Mutating a nanobody against a phage XkdN-like protein

The target is a phage XkdN-like protein from Bacillota, possibly a single domain of it: MAKQATLADIIAKRKQGKMDKLQVKSYYSETLDMGIEIRKIPLGQYMDIVENLEEENSINGMNKLIYECCPLFREDAKEAMEVYEVAEPTDLPSAVLEDQLNEMKDIVEIINSFYGIDKIDSEIKN

The starting binder is a nanobody, numbered sequentially along its chain: QVQLQESGGGLVQPGGSLRLSCAASGRNLNIPLMSWFRQAPGKEREFVAVANRALGETFYADSVQGRFTVSRDDAKNTVYLQMNSLKPEDTAVYYCAILVPISEPLPRAYWGQGTQVTVSA

All structures and changes in binding described here are predictions, not measurements.

Round 1 combines P105V and R108Y in CDR3. Modelled in complex with the target, the variant seems a weaker binder than the starting design. The binder's Pro105 rests against target Met62, Lys105 and Val108, and its backbone hydrogen-bonds to Asn112, while binder Arg108 only grazes target Val50. The variant has no reliable pose, and the two mutations cannot be judged separately. Neither is kept.

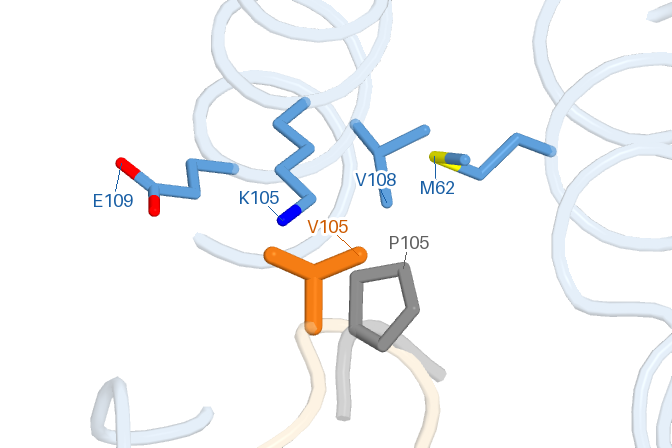
P105V near target Met62, Lys105, Val108 and Glu109, with the old side chain gray, the new one orange and target residues blue. The close-ups each come from a single predicted structure, whose polar contacts are dashed; the text follows the consensus of the predictions, so the two can differ.

Round 2 pairs L55I in CDR2 with A109Y in CDR3. The computed effect on binding, against the starting design, is negative. The binder's Leu55 has no stable contact, whereas its Ala109 sits against target Met47 and Glu51. A tyrosine may be too bulky there, but the paired mutations and an uncertain pose leave this unproven.

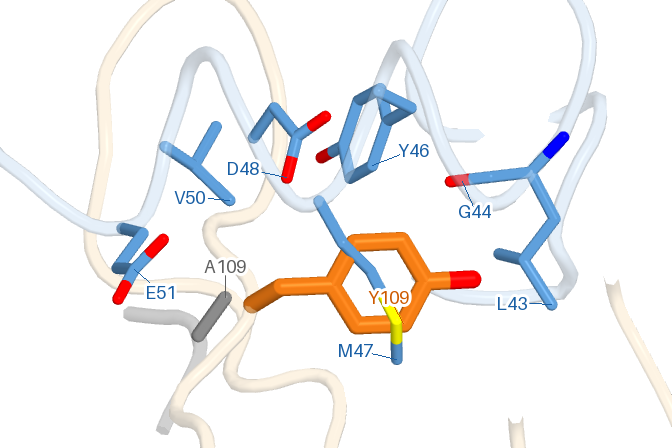
A109Y laid onto the earlier design's pose, near target Met47, Val50 and Glu51.

Round 3 makes P32I in CDR1. In comparison to the starting design, the binder shows a large gain in predicted affinity. Proline makes no lasting contact here, but isoleucine packs against target Ile117, plausibly shielding both nonpolar side chains from water. The pose also shifts, and the binder's Ala109 gains a backbone-to-backbone hydrogen bond with target Val50. This becomes the best design so far.

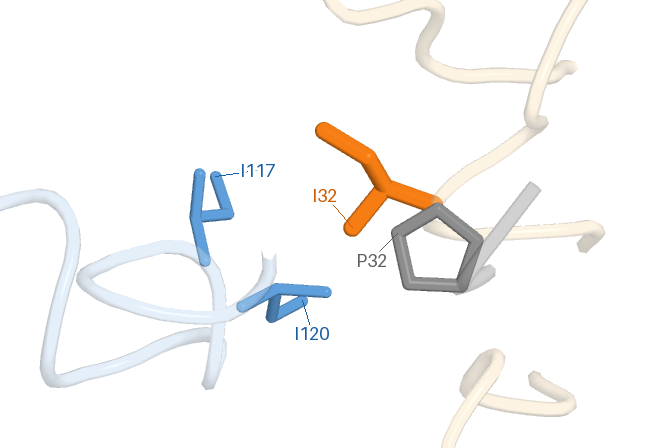
P32I with target Ile117 and Ile120.

Round 4 makes L33I, also in CDR1. Relative to the best design so far, it is predicted to bind worse. Leucine touches target Leu43, and isoleucine reaches Met47 as well, while CDR2 gains contacts with target Tyr115 and Gly116. These added contacts do not explain the loss. Leu33 stays.

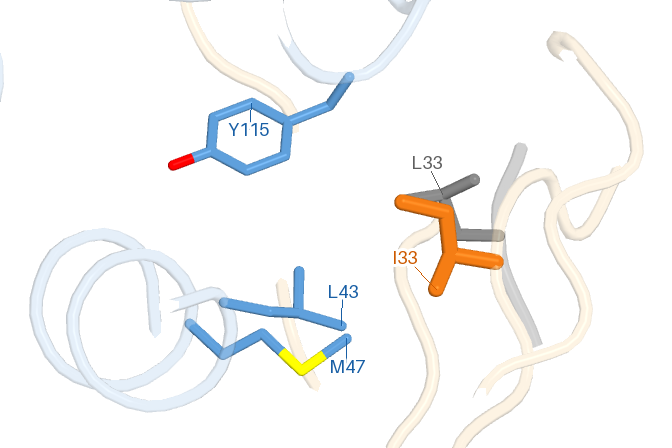
L33I with target Leu43, Met47 and Tyr115.

Round 5 combines L99G and R108T in CDR3. The modelled variant appears to be a much weaker binder, and its position on the target is uncertain. The binder's Leu99 lies on a hydrophobic patch of target Tyr46, Met47 and Ile117, and its Arg108 here touches target Asn52 and hydrogen-bonds to the Leu53 backbone. Glycine offers no side chain and threonine has little reach, so either could contribute.

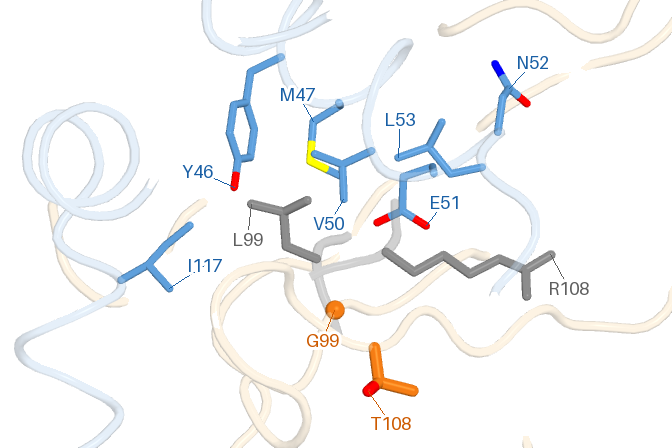
L99G and R108T with target Tyr46, Met47, Asn52, Leu53 and Ile117.

Round 6 makes L99R alone. Computed against the best design so far, the effect on binding is strongly negative, and no dependable pose emerges. Arginine brings a long, charged side chain to the spot where leucine meets target Tyr46, Met47 and Ile117. Burying that charge would probably be costly.

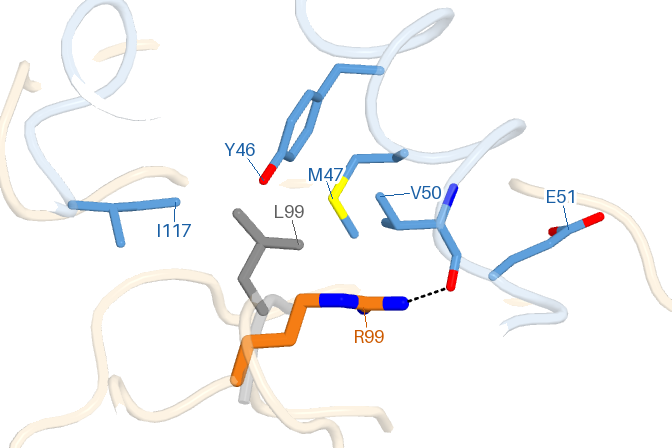
L99R with target Tyr46, Met47 and Ile117.

Round 7 makes N30D in CDR1. Compared with the best design so far, the binder shows essentially no change in predicted affinity. Neither side chain holds a contact with the target, which may be why the added charge matters little. A hydrogen bond appears between binder Asn52 and the backbone of target Tyr115, without evident benefit. Asn30 is retained.

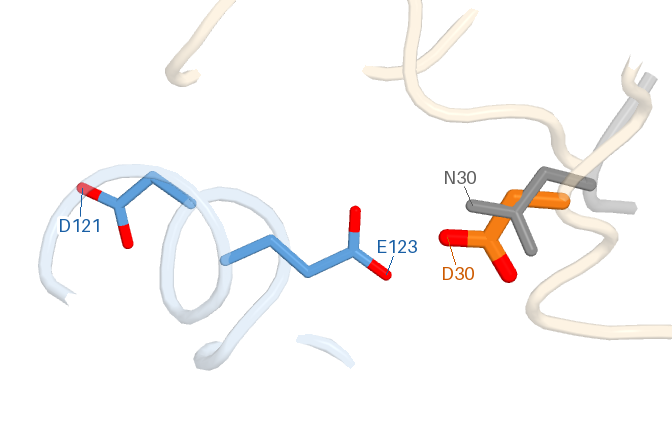
N30D with target Asp121 and Glu123.

Round 8 makes L99D. Relative to the best design so far, it is expected to bind far worse, and it cannot be placed with confidence. Aspartate is short and negative, a poor match for the hydrophobic patch that leucine covers. Since both charges fare badly, the difficulty is probably not their sign.

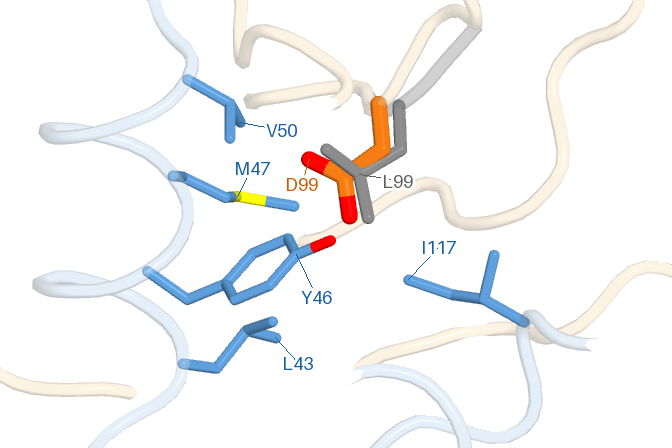
L99D laid onto the earlier design's pose, near target Tyr46, Met47 and Ile117.

Round 9 combines A54V and E57K in CDR2. Modelled with the target, the variant seems a stronger binder. Neither original residue has a steady contact in the preceding design. The binder's Val54 now brushes target Asp118, its Lys57 remains out of contact, and its Asn52 gains a hydrogen bond to the backbone of target Gly116. The loop may sit better, or losing a negative charge may suit this acidic target, but neither mutation can be credited alone. Both are carried forward.

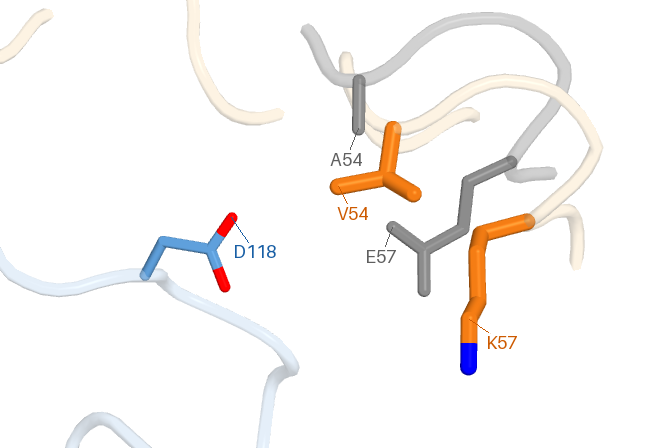
A54V and E57K with target Asp118.

Round 10 makes S35P in CDR1. Against the new best design, the computed effect on binding is unfavorable. Serine only skims target Met47, while proline packs on both Leu43 and Met47. However, binder Val50 loses its contact with target Leu43, and binder Trp111 loses its hydrogen bond to target Asp48. Proline restricts the backbone and lacks an amide hydrogen, so it may disturb the surrounding strands.

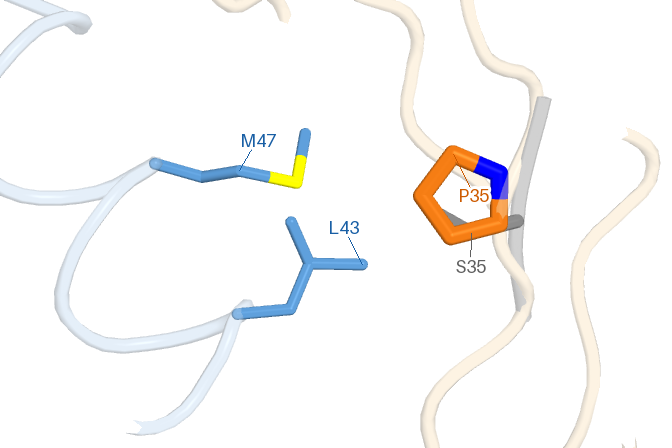
S35P with target Leu43 and Met47.

Round 11 makes I32A. In comparison to the best design so far, the binder shows a loss of predicted affinity. Isoleucine spans target Ile117 and Ile120 in that design, whereas alanine reaches only Ile117. Hydrogen bonds to the target's Tyr115 and Leu53 backbones appear, and the one to Asp48 disappears. Together with round 3, this suggests that position 32 benefits from a hydrophobic side chain with some reach.

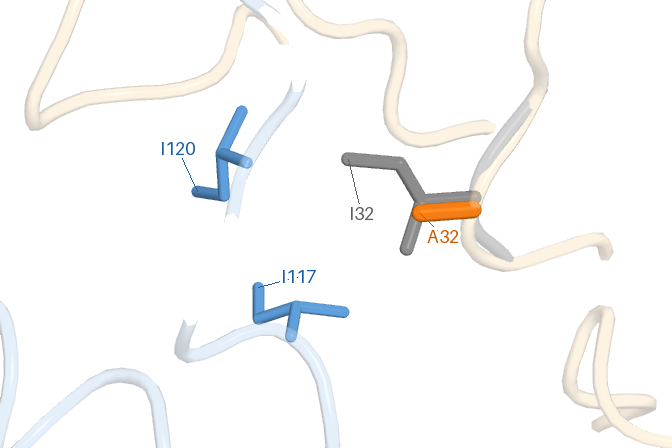
I32A with target Ile117 and Ile120.

Round 12 makes L33Y. Relative to the best design so far, it is predicted to bind much worse. Tyrosine keeps leucine's contact with target Leu43, adds Met47 and Tyr115, and hydrogen-bonds to the Tyr115 backbone. Meanwhile, binder Leu99 leaves target Met47, and the hydrogen bonds to target Gly116 and Asp48 are lost. The ring seems to make its contacts at the expense of others.

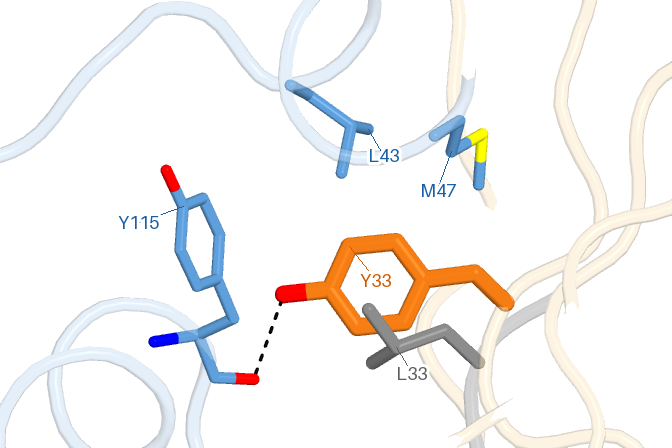
L33Y with target Leu43, Met47 and Tyr115.

Round 13 makes A97Y in CDR3. The variant, modelled in complex, appears a far weaker binder and has no trustworthy pose. Alanine's methyl group already touches target Met47, so there is probably too little room for an aromatic ring.

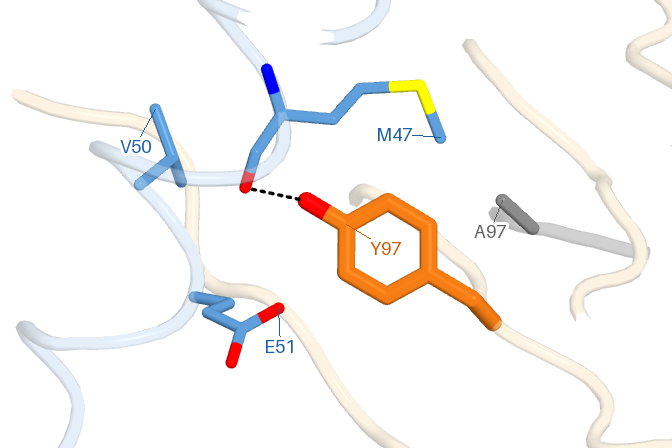
A97Y with target Met47, Val50 and Glu51.

Round 14 makes L33H. The computed effect on binding, against the best design so far, is sharply negative. Histidine trades target Leu43 for packing and a hydrogen bond at Tyr115. The bond to target Gly116 is lost again, and the binder's Leu99 and Leu106 leave target Ile117 and Leu53, respectively. With isoleucine and tyrosine also disfavored, position 33 seems to need leucine's particular shape.

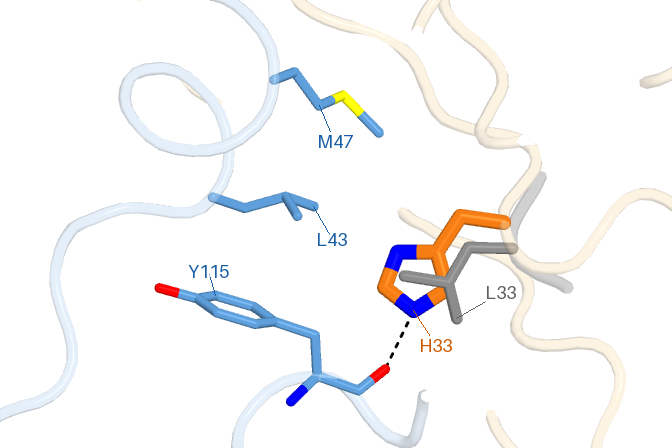
L33H with target Leu43, Met47 and Tyr115.

Round 15 makes L99Y. Compared with the best design so far, the binder shows a large loss of predicted affinity, and its pose is unresolved. Tyrosine is largely nonpolar, but it is flat and bigger than leucine. The patch of target Tyr46, Met47 and Ile117 apparently selects for shape as well as hydrophobicity.

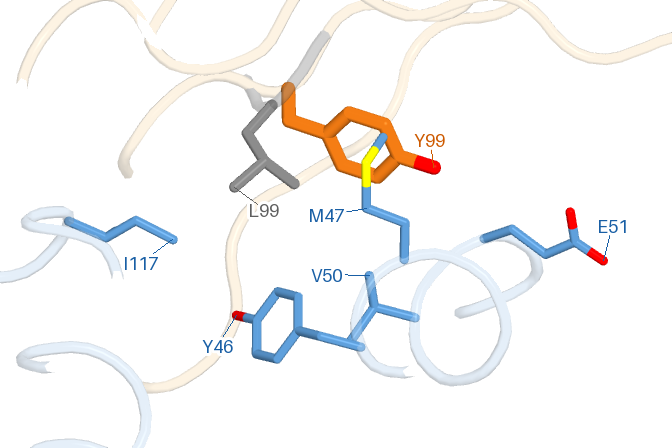
L99Y with target Tyr46, Met47 and Ile117.

Round 16 combines L99Q and R108K. Relative to the best design so far, the pair is expected to bind far worse, with no convincing pose. Glutamine puts a polar amide where leucine meets the hydrophobic patch, while lysine preserves the charge of an arginine that here only grazes target Val50. Earlier rounds make position 99 the likelier cause, though this one cannot separate them.

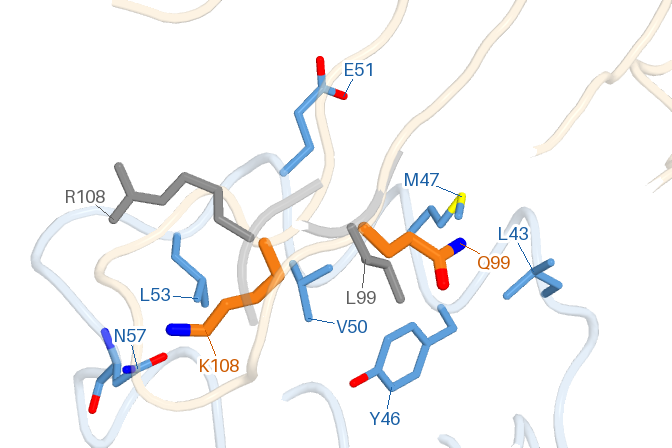
L99Q and R108K laid onto the earlier design's pose, near target Tyr46, Met47 and Val50.

Round 17 makes P107Y in CDR3. Modelled with the target, the variant appears to bind more strongly. Proline touches target Tyr46 and Ile120, whereas tyrosine lies against Asn112 and Ile117 and hydrogen-bonds to the Ile117 backbone. The binder's Arg108 and Ala109 gain hydrogen bonds to the backbones of target Leu53 and Asn52, respectively. Its Pro105 exchanges target Met62 for Glu109, and its Leu99 leaves Ile117. The new bonds and packing plausibly outweigh these losses, and the mutation is kept.

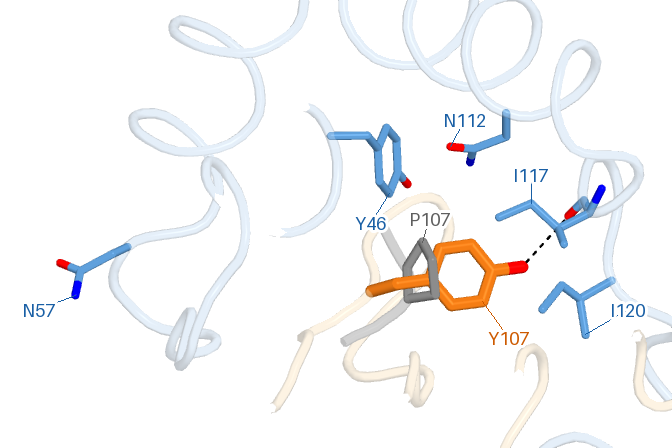
P107Y with target Tyr46, Asn112, Ile117 and Ile120.

Round 18 makes K57Q. Computed against the best design so far, binding is about unchanged. Neither side chain has a stable target contact, although binder Asn52 gains a hydrogen bond to the backbone of target Tyr115. A positive charge at position 57 therefore seems unnecessary. Lys57 stays.

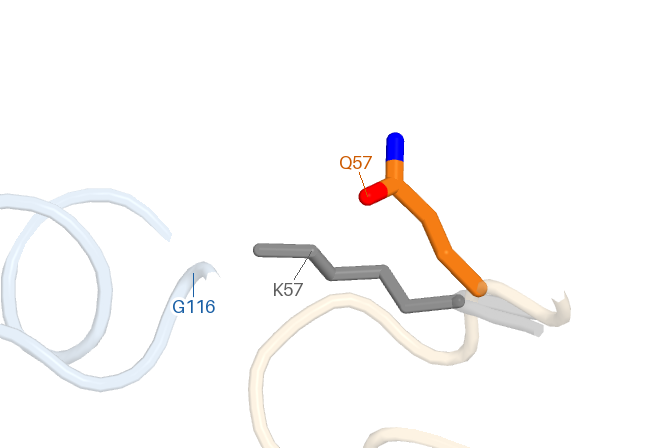
K57Q with target Gly116.

The best design overall comes from round 17 and carries P32I, A54V, E57K and P107Y. It has a confidently modelled interface and is predicted to bind far better than the starting design.

Its sequence is: QVQLQESGGGLVQPGGSLRLSCAASGRNLNIILMSWFRQAPGKEREFVAVANRVLGKTFYADSVQGRFTVSRDDAKNTVYLQMNSLKPEDTAVYYCAILVPISEPLYRAYWGQGTQVTVSA

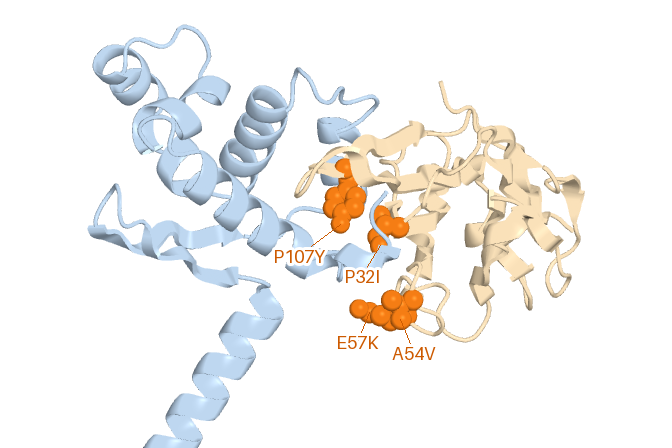
The final complex, with the target pale blue, the binder pale orange and side chains that differ from the start as orange spheres.

The predictions favor a binder that closely fits the target's hydrophobic surface around Leu43, Tyr46, Met47 and Ile117. On the binder, this means leucine at 33 and 99, a small residue at 97, isoleucine at 32, and tyrosine at 107 for both packing and hydrogen bonding. Framework Phe37 and Trp111 also cover target Met47, and binder Arg45 forms a salt bridge with target Asp48, though these positions are untested.

In the final model, CDR3 extends the interface. Its Pro105 and Leu106 rest on target Val108 and Met62, respectively, its Arg108 pairs with target Glu54, and its Ala109 bonds to the target's backbone, but none of these is tested alone. Binder positions 30 and 57 tolerate the polar substitutions tried. The predictions argue against charge at 99, aromatic rings at 33, 97 or 99, and proline at 35, and against adding local contacts at the cost of the fit elsewhere.